# Minibinder design against a Bdellovibrio helicase

Target, a helicase from Bdellovibrio (possibly a single domain): MKRSNELLPFTSDGCSMSPNGTPKEPEAFLQCCVRHDYHYWQGGTVEQKAGADEELRSCISNASDKKTGDLYWVGVRVGGGPEFKTPFRWGYGWRQHRGYDALSADEEEQVFTKTKDIDWDGIYRSLKK

Starting minibinder: SKEEMEEMIVRFLKHMADKLVNMGADKEKIKKILKVAIRAIEEKFGDKGDFKEPIEKVEKYLN

This is the structural model for those sequences.
Amino acid sequence: MKRSNELLPFTSDGCSMSPNGTPKEPEAFLQCCVRHDYHYWQGGTVEQKAGADEELRSCISNASDKKTGDLYWVGVRVGGGPEFKTPFRWGYGWRQHRGYDALSADEEEQVFTKTKDIDWDGIYRSLKK
Amino acid sequence: SKEEMEEMIVRFLKHMADKLVNMGADKEKIKKILKVAIRAIEEKFGDKGDFKEPIEKVEKYLN
Repeated sequence: MKRSNELLPFTSDGCSMSPNGTPKEPEAFLQCCVRHDYHYWQGGTVEQKAGADEELRSCISNASDKKTGDLYWVGVRVGGGPEFKTPFRWGYGWRQHRGYDALSADEEEQVFTKTKDIDWDGIYRSLKK
Repeated sequence: SKEEMEEMIVRFLKHMADKLVNMGADKEKIKKILKVAIRAIEEKFGDKGDFKEPIEKVEKYLN
């Protein structure tokens, strides 16, 4: 039987609607944002989104300062919801919209399987151009 | 500093606008999204300054 939804391979455009860094350090936030994209790719509940967004805030705060972390947090709150039809919205890896539905066991298995295939180094190299 | 924060906000909003343009959003949708972002920035950063000037810079950049 065909599954009801299909997870696409992980992709990342870095910090999406936010710069990948500062003018002086243009890649300073890339790792933070790629990790955040990984959570957005798989989606999940609104609580899981809030946790992912807080992780981004903390990561960028440590890489820069609290003001910058807070600003990037605003960016993902504005642009990251499933209701904004963007290629980086919450749950963007799924062929069909999920909103804030919890992942089913089948969907979690797809995440696990596709995660093993991620070429992390290749993703970072492509974003650093 | 206050100047650094204003520059950061302008760069942030311009990047957001550029991304939305590249995705094919029309001007009205971009302005609506930017307005939400600006309101959220004002709420998060409180009374840390007058953001009117950064907003005007971004609007000029769009046109």

All structures and changes in binding were predicted, not measured.

## M8T and R11K

The first candidate, with M8T and R11K in the binder's first helix, underperformed the starting design in silico. Both replacements shortened a side chain, but neither design had a reliably modelled binding mode, so contacts could not explain the difference. The start remained the working design.

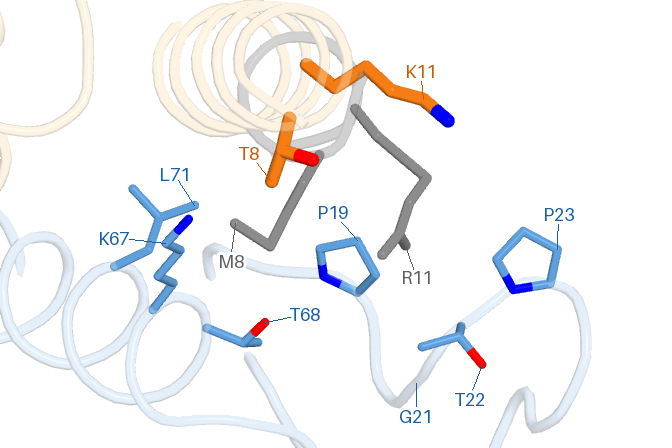
M8T and R11K near target P19, T22, P23 and L71, with old side chains gray, new ones orange and target residues blue. These views use one predicted model apiece and draw its polar contacts as dashes; only those that persist from model to model count as bonds in the text.

## L20A and A40L

Combining L20A in the first helix with A40L in the second left predicted binding about the same. Unlike the start, this candidate could be placed on the target: the larger binder L40 rested against target V74, while binder A20 had no consistent partner. That hydrophobic contact brought no net advantage, and the pair was dropped.

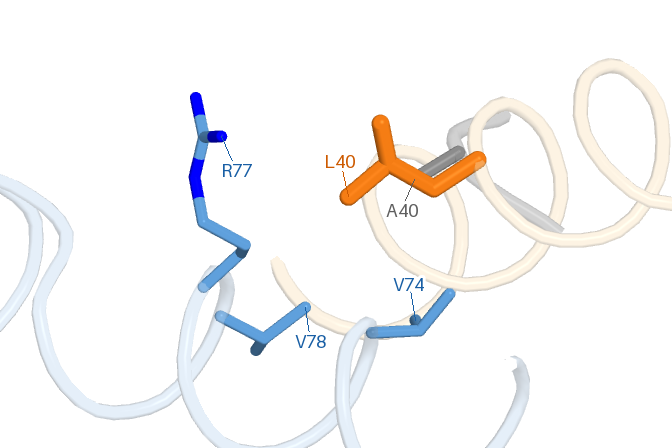
A40L with target V74, R77 and V78.

## R11V and F12I

R11V and F12I, neighbours in the first helix, were predicted to impair binding and were discarded. No dependable complex emerged before or after. Both introduced β-branched side chains, which tend to suit helices poorly, though that cause was only a possibility.

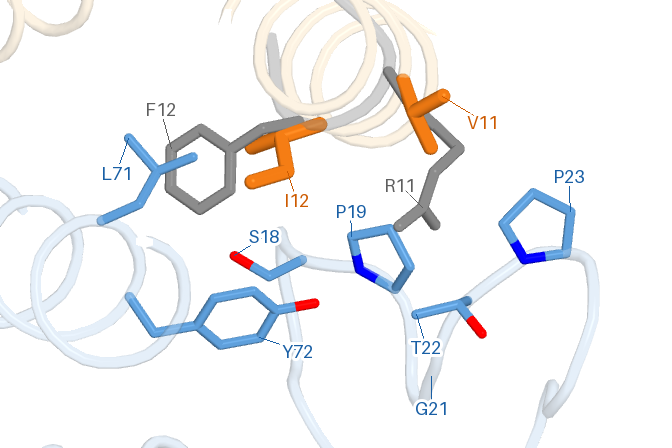
R11V and F12I with target S18, P19, T22, P23, L71 and Y72.

## M16V

On its own, M16V in the first helix was predicted to weaken binding. The binder's placement stayed uncertain, so no lost contact could be identified. Valine's shorter reach or lower helix propensity may have mattered. Methionine stayed.

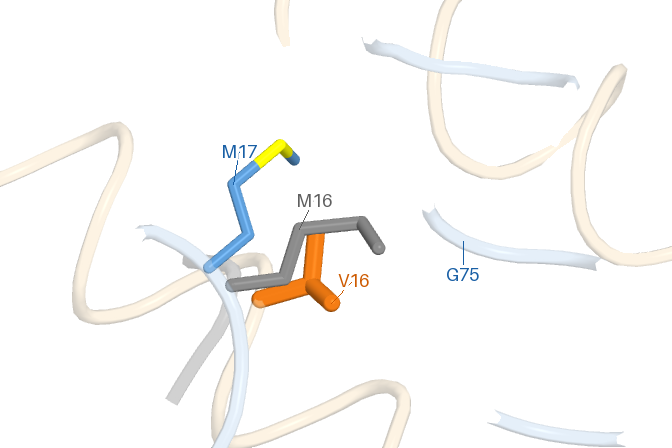
M16V with target M17 and G75.

## M5F and K44Q

With M5F in the first helix and K44Q in the second, the candidate outperformed the start in silico and became the working design. It also settled into a defined position on a target helix. Binder F5 lay against target K67, while binder Q44 hydrogen-bonded to target D70 and touched both D70 and V74. An aromatic ring can cover the hydrocarbon part of a lysine, and an amide suits an aspartate, so either replacement could have helped.

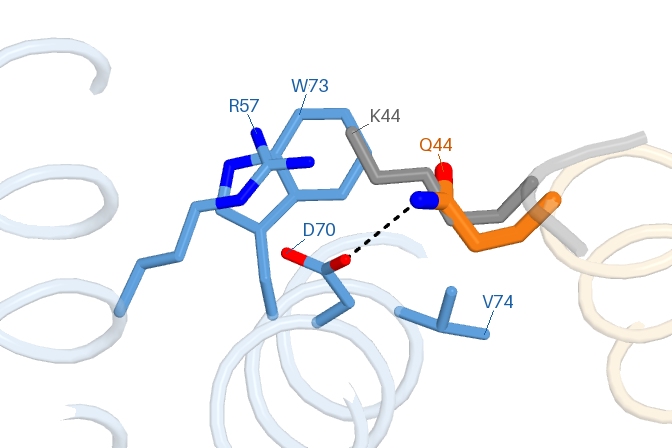
K44Q with target R57, D70, W73 and V74.

## R11W and A37V

R11W in the first helix and A37V in the second were together predicted to improve binding, and both were kept. Like the arginine before it, binder W11 lay on the target loop residues P19, T22 and P23 and hydrogen-bonded to the backbone of G21. A flat ring plausibly suited those prolines better, though it was not tested alone. Binder V37 only grazed target V78, against which alanine had packed.

Nearby, binder M8 moved from target L71 to T22 and Y72, binder F12 traded target G75 for P19, and binder K19 left target S16.

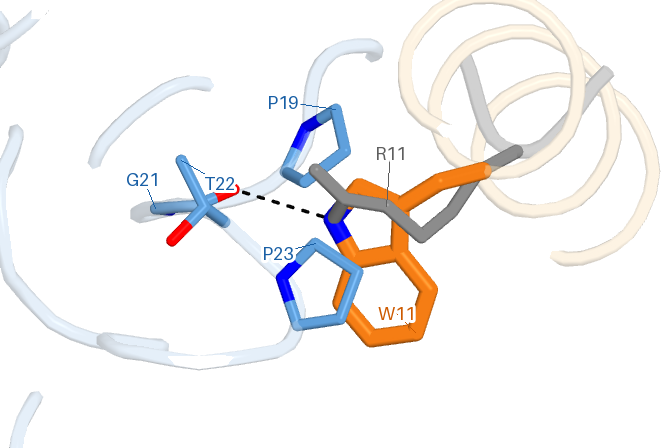
R11W with target P19, G21, T22 and P23.

## F5L and M8F

The first-helix pair F5L and M8F was predicted to weaken binding sharply and was rejected. Binder F5 had covered target K67, and binder M8 had met target T22 and Y72; afterwards the complex could no longer be modelled reliably. Losing the ring at position 5, crowding position 8, or both could have been responsible.

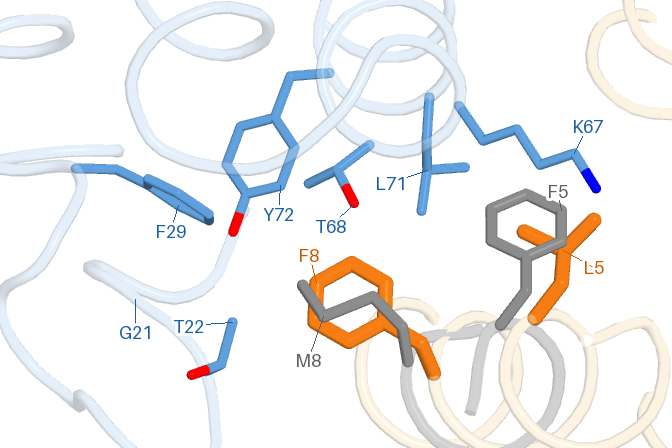
F5L and M8F with target T22, K67, L71 and Y72.

## K48R

Predicted binding was essentially unchanged by K48R, in the loop after the binder's second helix. The positive charge was preserved, and neither side chain engaged the target consistently. Binder M23 picked up a contact with target F88 to no evident benefit. The working design kept lysine.

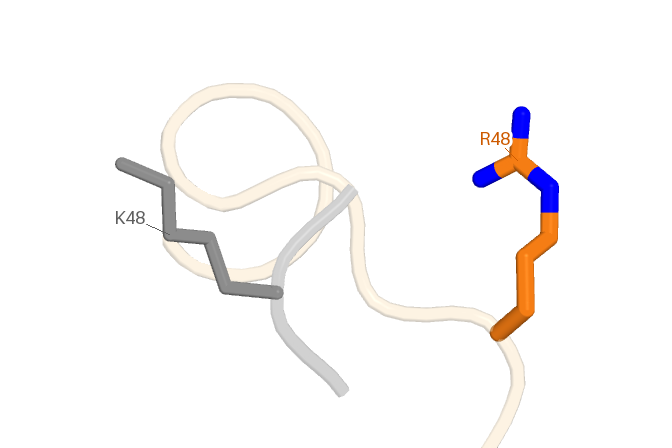
K48R, with the old binder laid onto the new pose and no target residue close enough to draw.

## E4T

E4T, just ahead of the first helix, was predicted to strengthen binding and was carried forward. Glutamate had only brushed target K24, and threonine had no lasting partner, but its neighbours gained some. The backbone of binder S1 hydrogen-bonded to target K24, and binder E3 met target P23 and hydrogen-bonded to the K24 backbone.

Threonine often caps the start of a helix, so it may have helped by positioning the N-terminus. The gain came despite binder M8 leaving target Y72 and binder Q44 no longer resting on target D70.

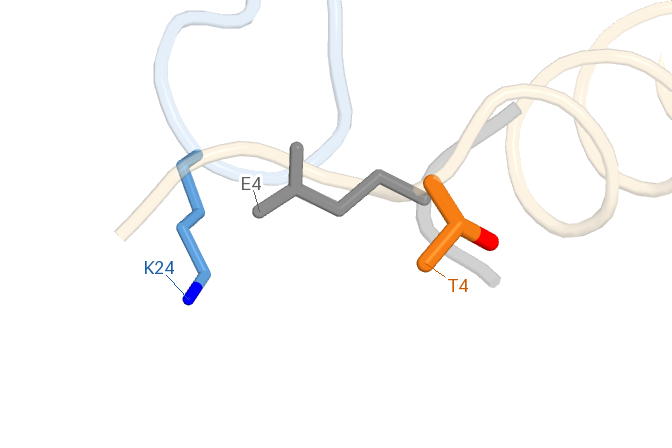
E4T with target K24.

## W11Y

A candidate carrying only W11Y outperformed the working design in silico and succeeded it. Binder Y11 kept tryptophan's contacts with target P19, T22 and P23 but lacked the hydrogen bond to the G21 backbone. That bond was evidently dispensable. The smaller ring may have fitted the loop more comfortably, though the contacts alone did not explain the gain.

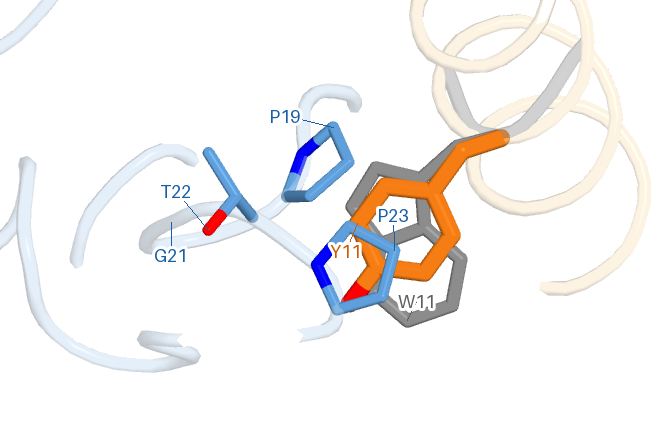
W11Y with target P19, G21, T22 and P23.

## I33L and E56A

I33L in the second helix and E56A in the third made little difference to predicted binding. Neither position held a persistent target contact before or after, consistent with the neutral result. They were not adopted.

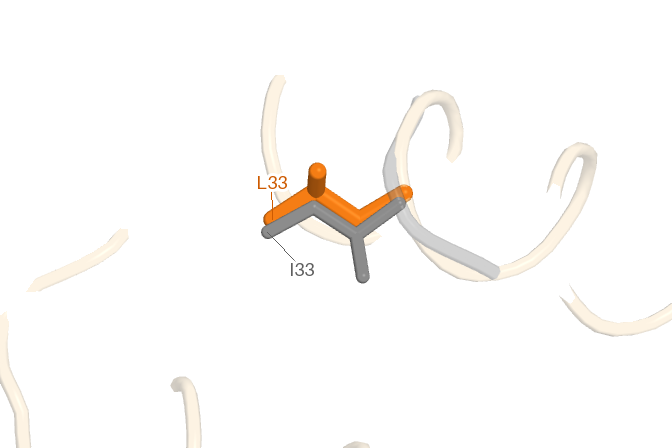
I33L, with no target residue close enough to draw.

## Y11K, K19L, Q44R and F45Y

The candidate with Y11K, K19L, Q44R and F45Y underperformed by a wide margin in silico and was set aside. All four positions, spread over the first two helices, had touched the target: Y11 on its proline-bearing loop, K19 on its M17, Q44 on its V74, and F45 on its K67, D70 and L71. No credible binding mode remained. Removing the ring from the prolines was one plausible cause, but the four effects could not be separated.

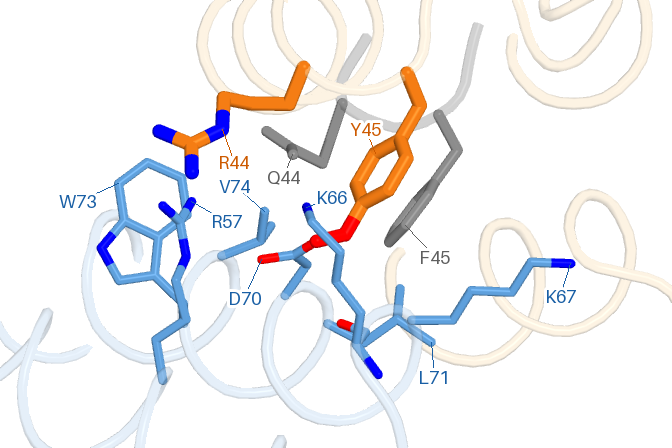
Q44R and F45Y with target K67, D70, L71 and V74.

## F5W, I9A, F12L and K19I

Four first-helix replacements, F5W, I9A, F12L and K19I, were predicted to impair binding severely, and none was kept. Binder F5 had contacted target K67 and L71, binder I9 had skimmed L71, and binder F12 had bridged target S18, P19, L71 and Y72. Binder K19 had lain on target M17. The new candidate could not be placed with confidence. Reshaping several side chains around target L71 may have spoiled the fit, though no single culprit was established.

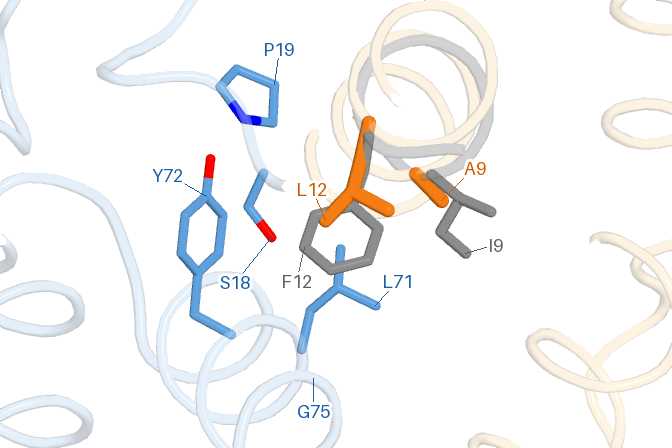
I9A and F12L with target S18, P19, L71 and Y72.

## E3R and F45Q

E3R near the N-terminus and F45Q in the second helix were predicted to weaken binding. Binder R3 lost glutamate's contact with target P23 and its hydrogen bond to the K24 backbone; a positive charge may also have been unwelcome beside that lysine. Binder Q45 only grazed target K67 and D70 and no longer reached L71, which phenylalanine had covered. New contacts from binder M8, L20 and I41 to target Y72, F84 and V74, respectively, did not compensate. The working design stood.

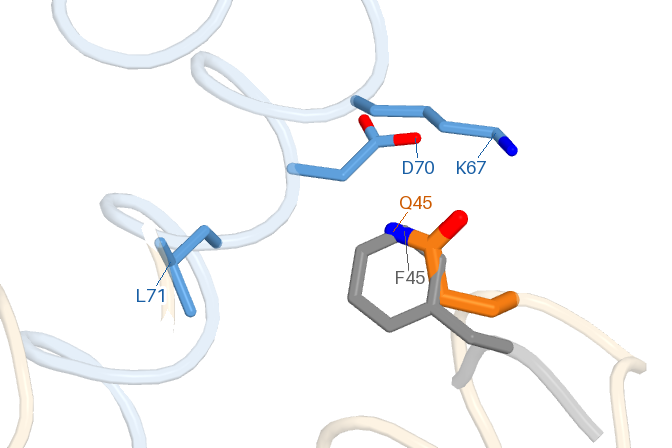
F45Q with target K67, D70 and L71.

## M23Q, A40G, F51V and K60A

Together, M23Q, A40G, F51V and K60A were predicted to improve binding, and all entered the working design. The replaced positions offered little explanation. At the end of the first helix, binder Q23 touched target M17 more lightly than methionine had. Binder G40, like alanine, only skimmed target V74 and V78, and positions 51 and 60 in the third helix had no regular partners.

Elsewhere, binder D50 formed a salt bridge with target K67, and binder Q44 again rested on target D70. A small repositioning, perhaps from the adjacent F51V, might have accounted for the gain.

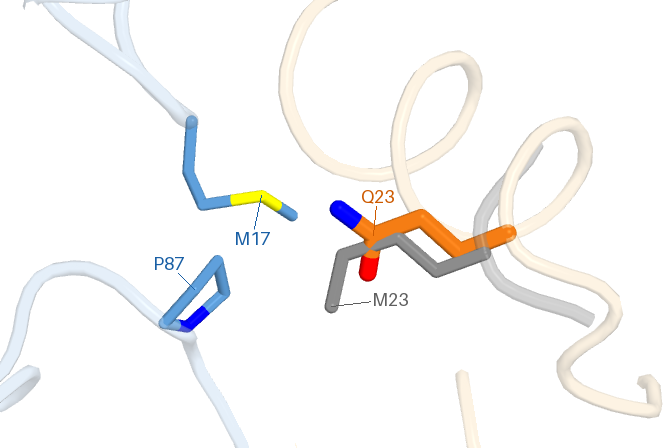
M23Q with target M17 and P87.

## H15F and D50E

H15F in the first helix and D50E in the loop before the third were predicted to strengthen binding and were retained. Binder F15 kept histidine's contacts with target M17, S18 and P19, giving up a hydrogen bond to the S18 backbone for a more hydrophobic surface. The longer binder E50 preserved the salt bridge to target K67 and also lay against it. Either could have contributed. Binder K2 gained a hydrogen bond to the target S64 backbone, while binder F12 left target P19 and binder Q44 slipped off target D70.

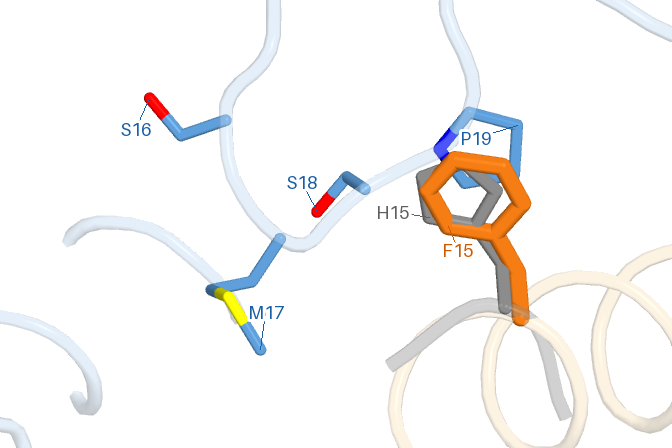
H15F with target S16, M17, S18 and P19.

## The resulting design

That candidate was the best overall: SKETFEEMIVYFLKFMADKLVNQGADKEKIKKILKVVIRGIEEQFGDKGEVKEPIEKVEAYLN

It carried E4T, M5F, R11Y, H15F, M23Q, A37V, A40G, K44Q, D50E, F51V and K60A. It far outperformed the start in silico, with a confidently modelled interface.

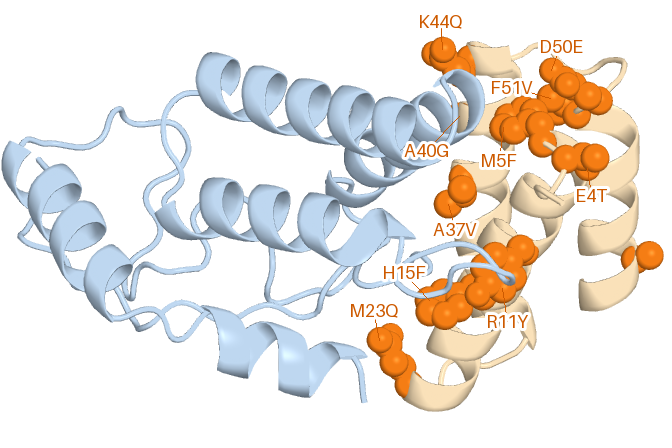
The final complex, with the target pale blue, the binder pale orange and side chains differing from the start as orange spheres.

## What the predictions favored for this target

The predictions favored aromatic coverage of two target surfaces. On the loop from target M17 to P23, these rings were binder Y11 and F15, with tyrosine preferred over tryptophan at 11. On the helix bearing target K67 and L71, they were binder F5 and F45, supported by I41 and, at target V74, Q44. Binder F12 linked the two surfaces.

Binder M16, K19, L20 and Q23 gathered around target M17, while hydrophobic M16, I33 and V37 met target F84. Binder M8 met target T22, and binder V36 met target V78. Polar contacts lined the edges: binder E50 paired with target K67, binder K2 with target D65, and binder S1 and E3 hydrogen-bonded to target K24, apparently helped by T4.

The predictions disfavored valine at binder position 16, and candidates that replaced F5, F12 or F45 or put lysine or valine at 11. Apart from M16V, those warnings came from combined replacements and applied less certainly to any one residue.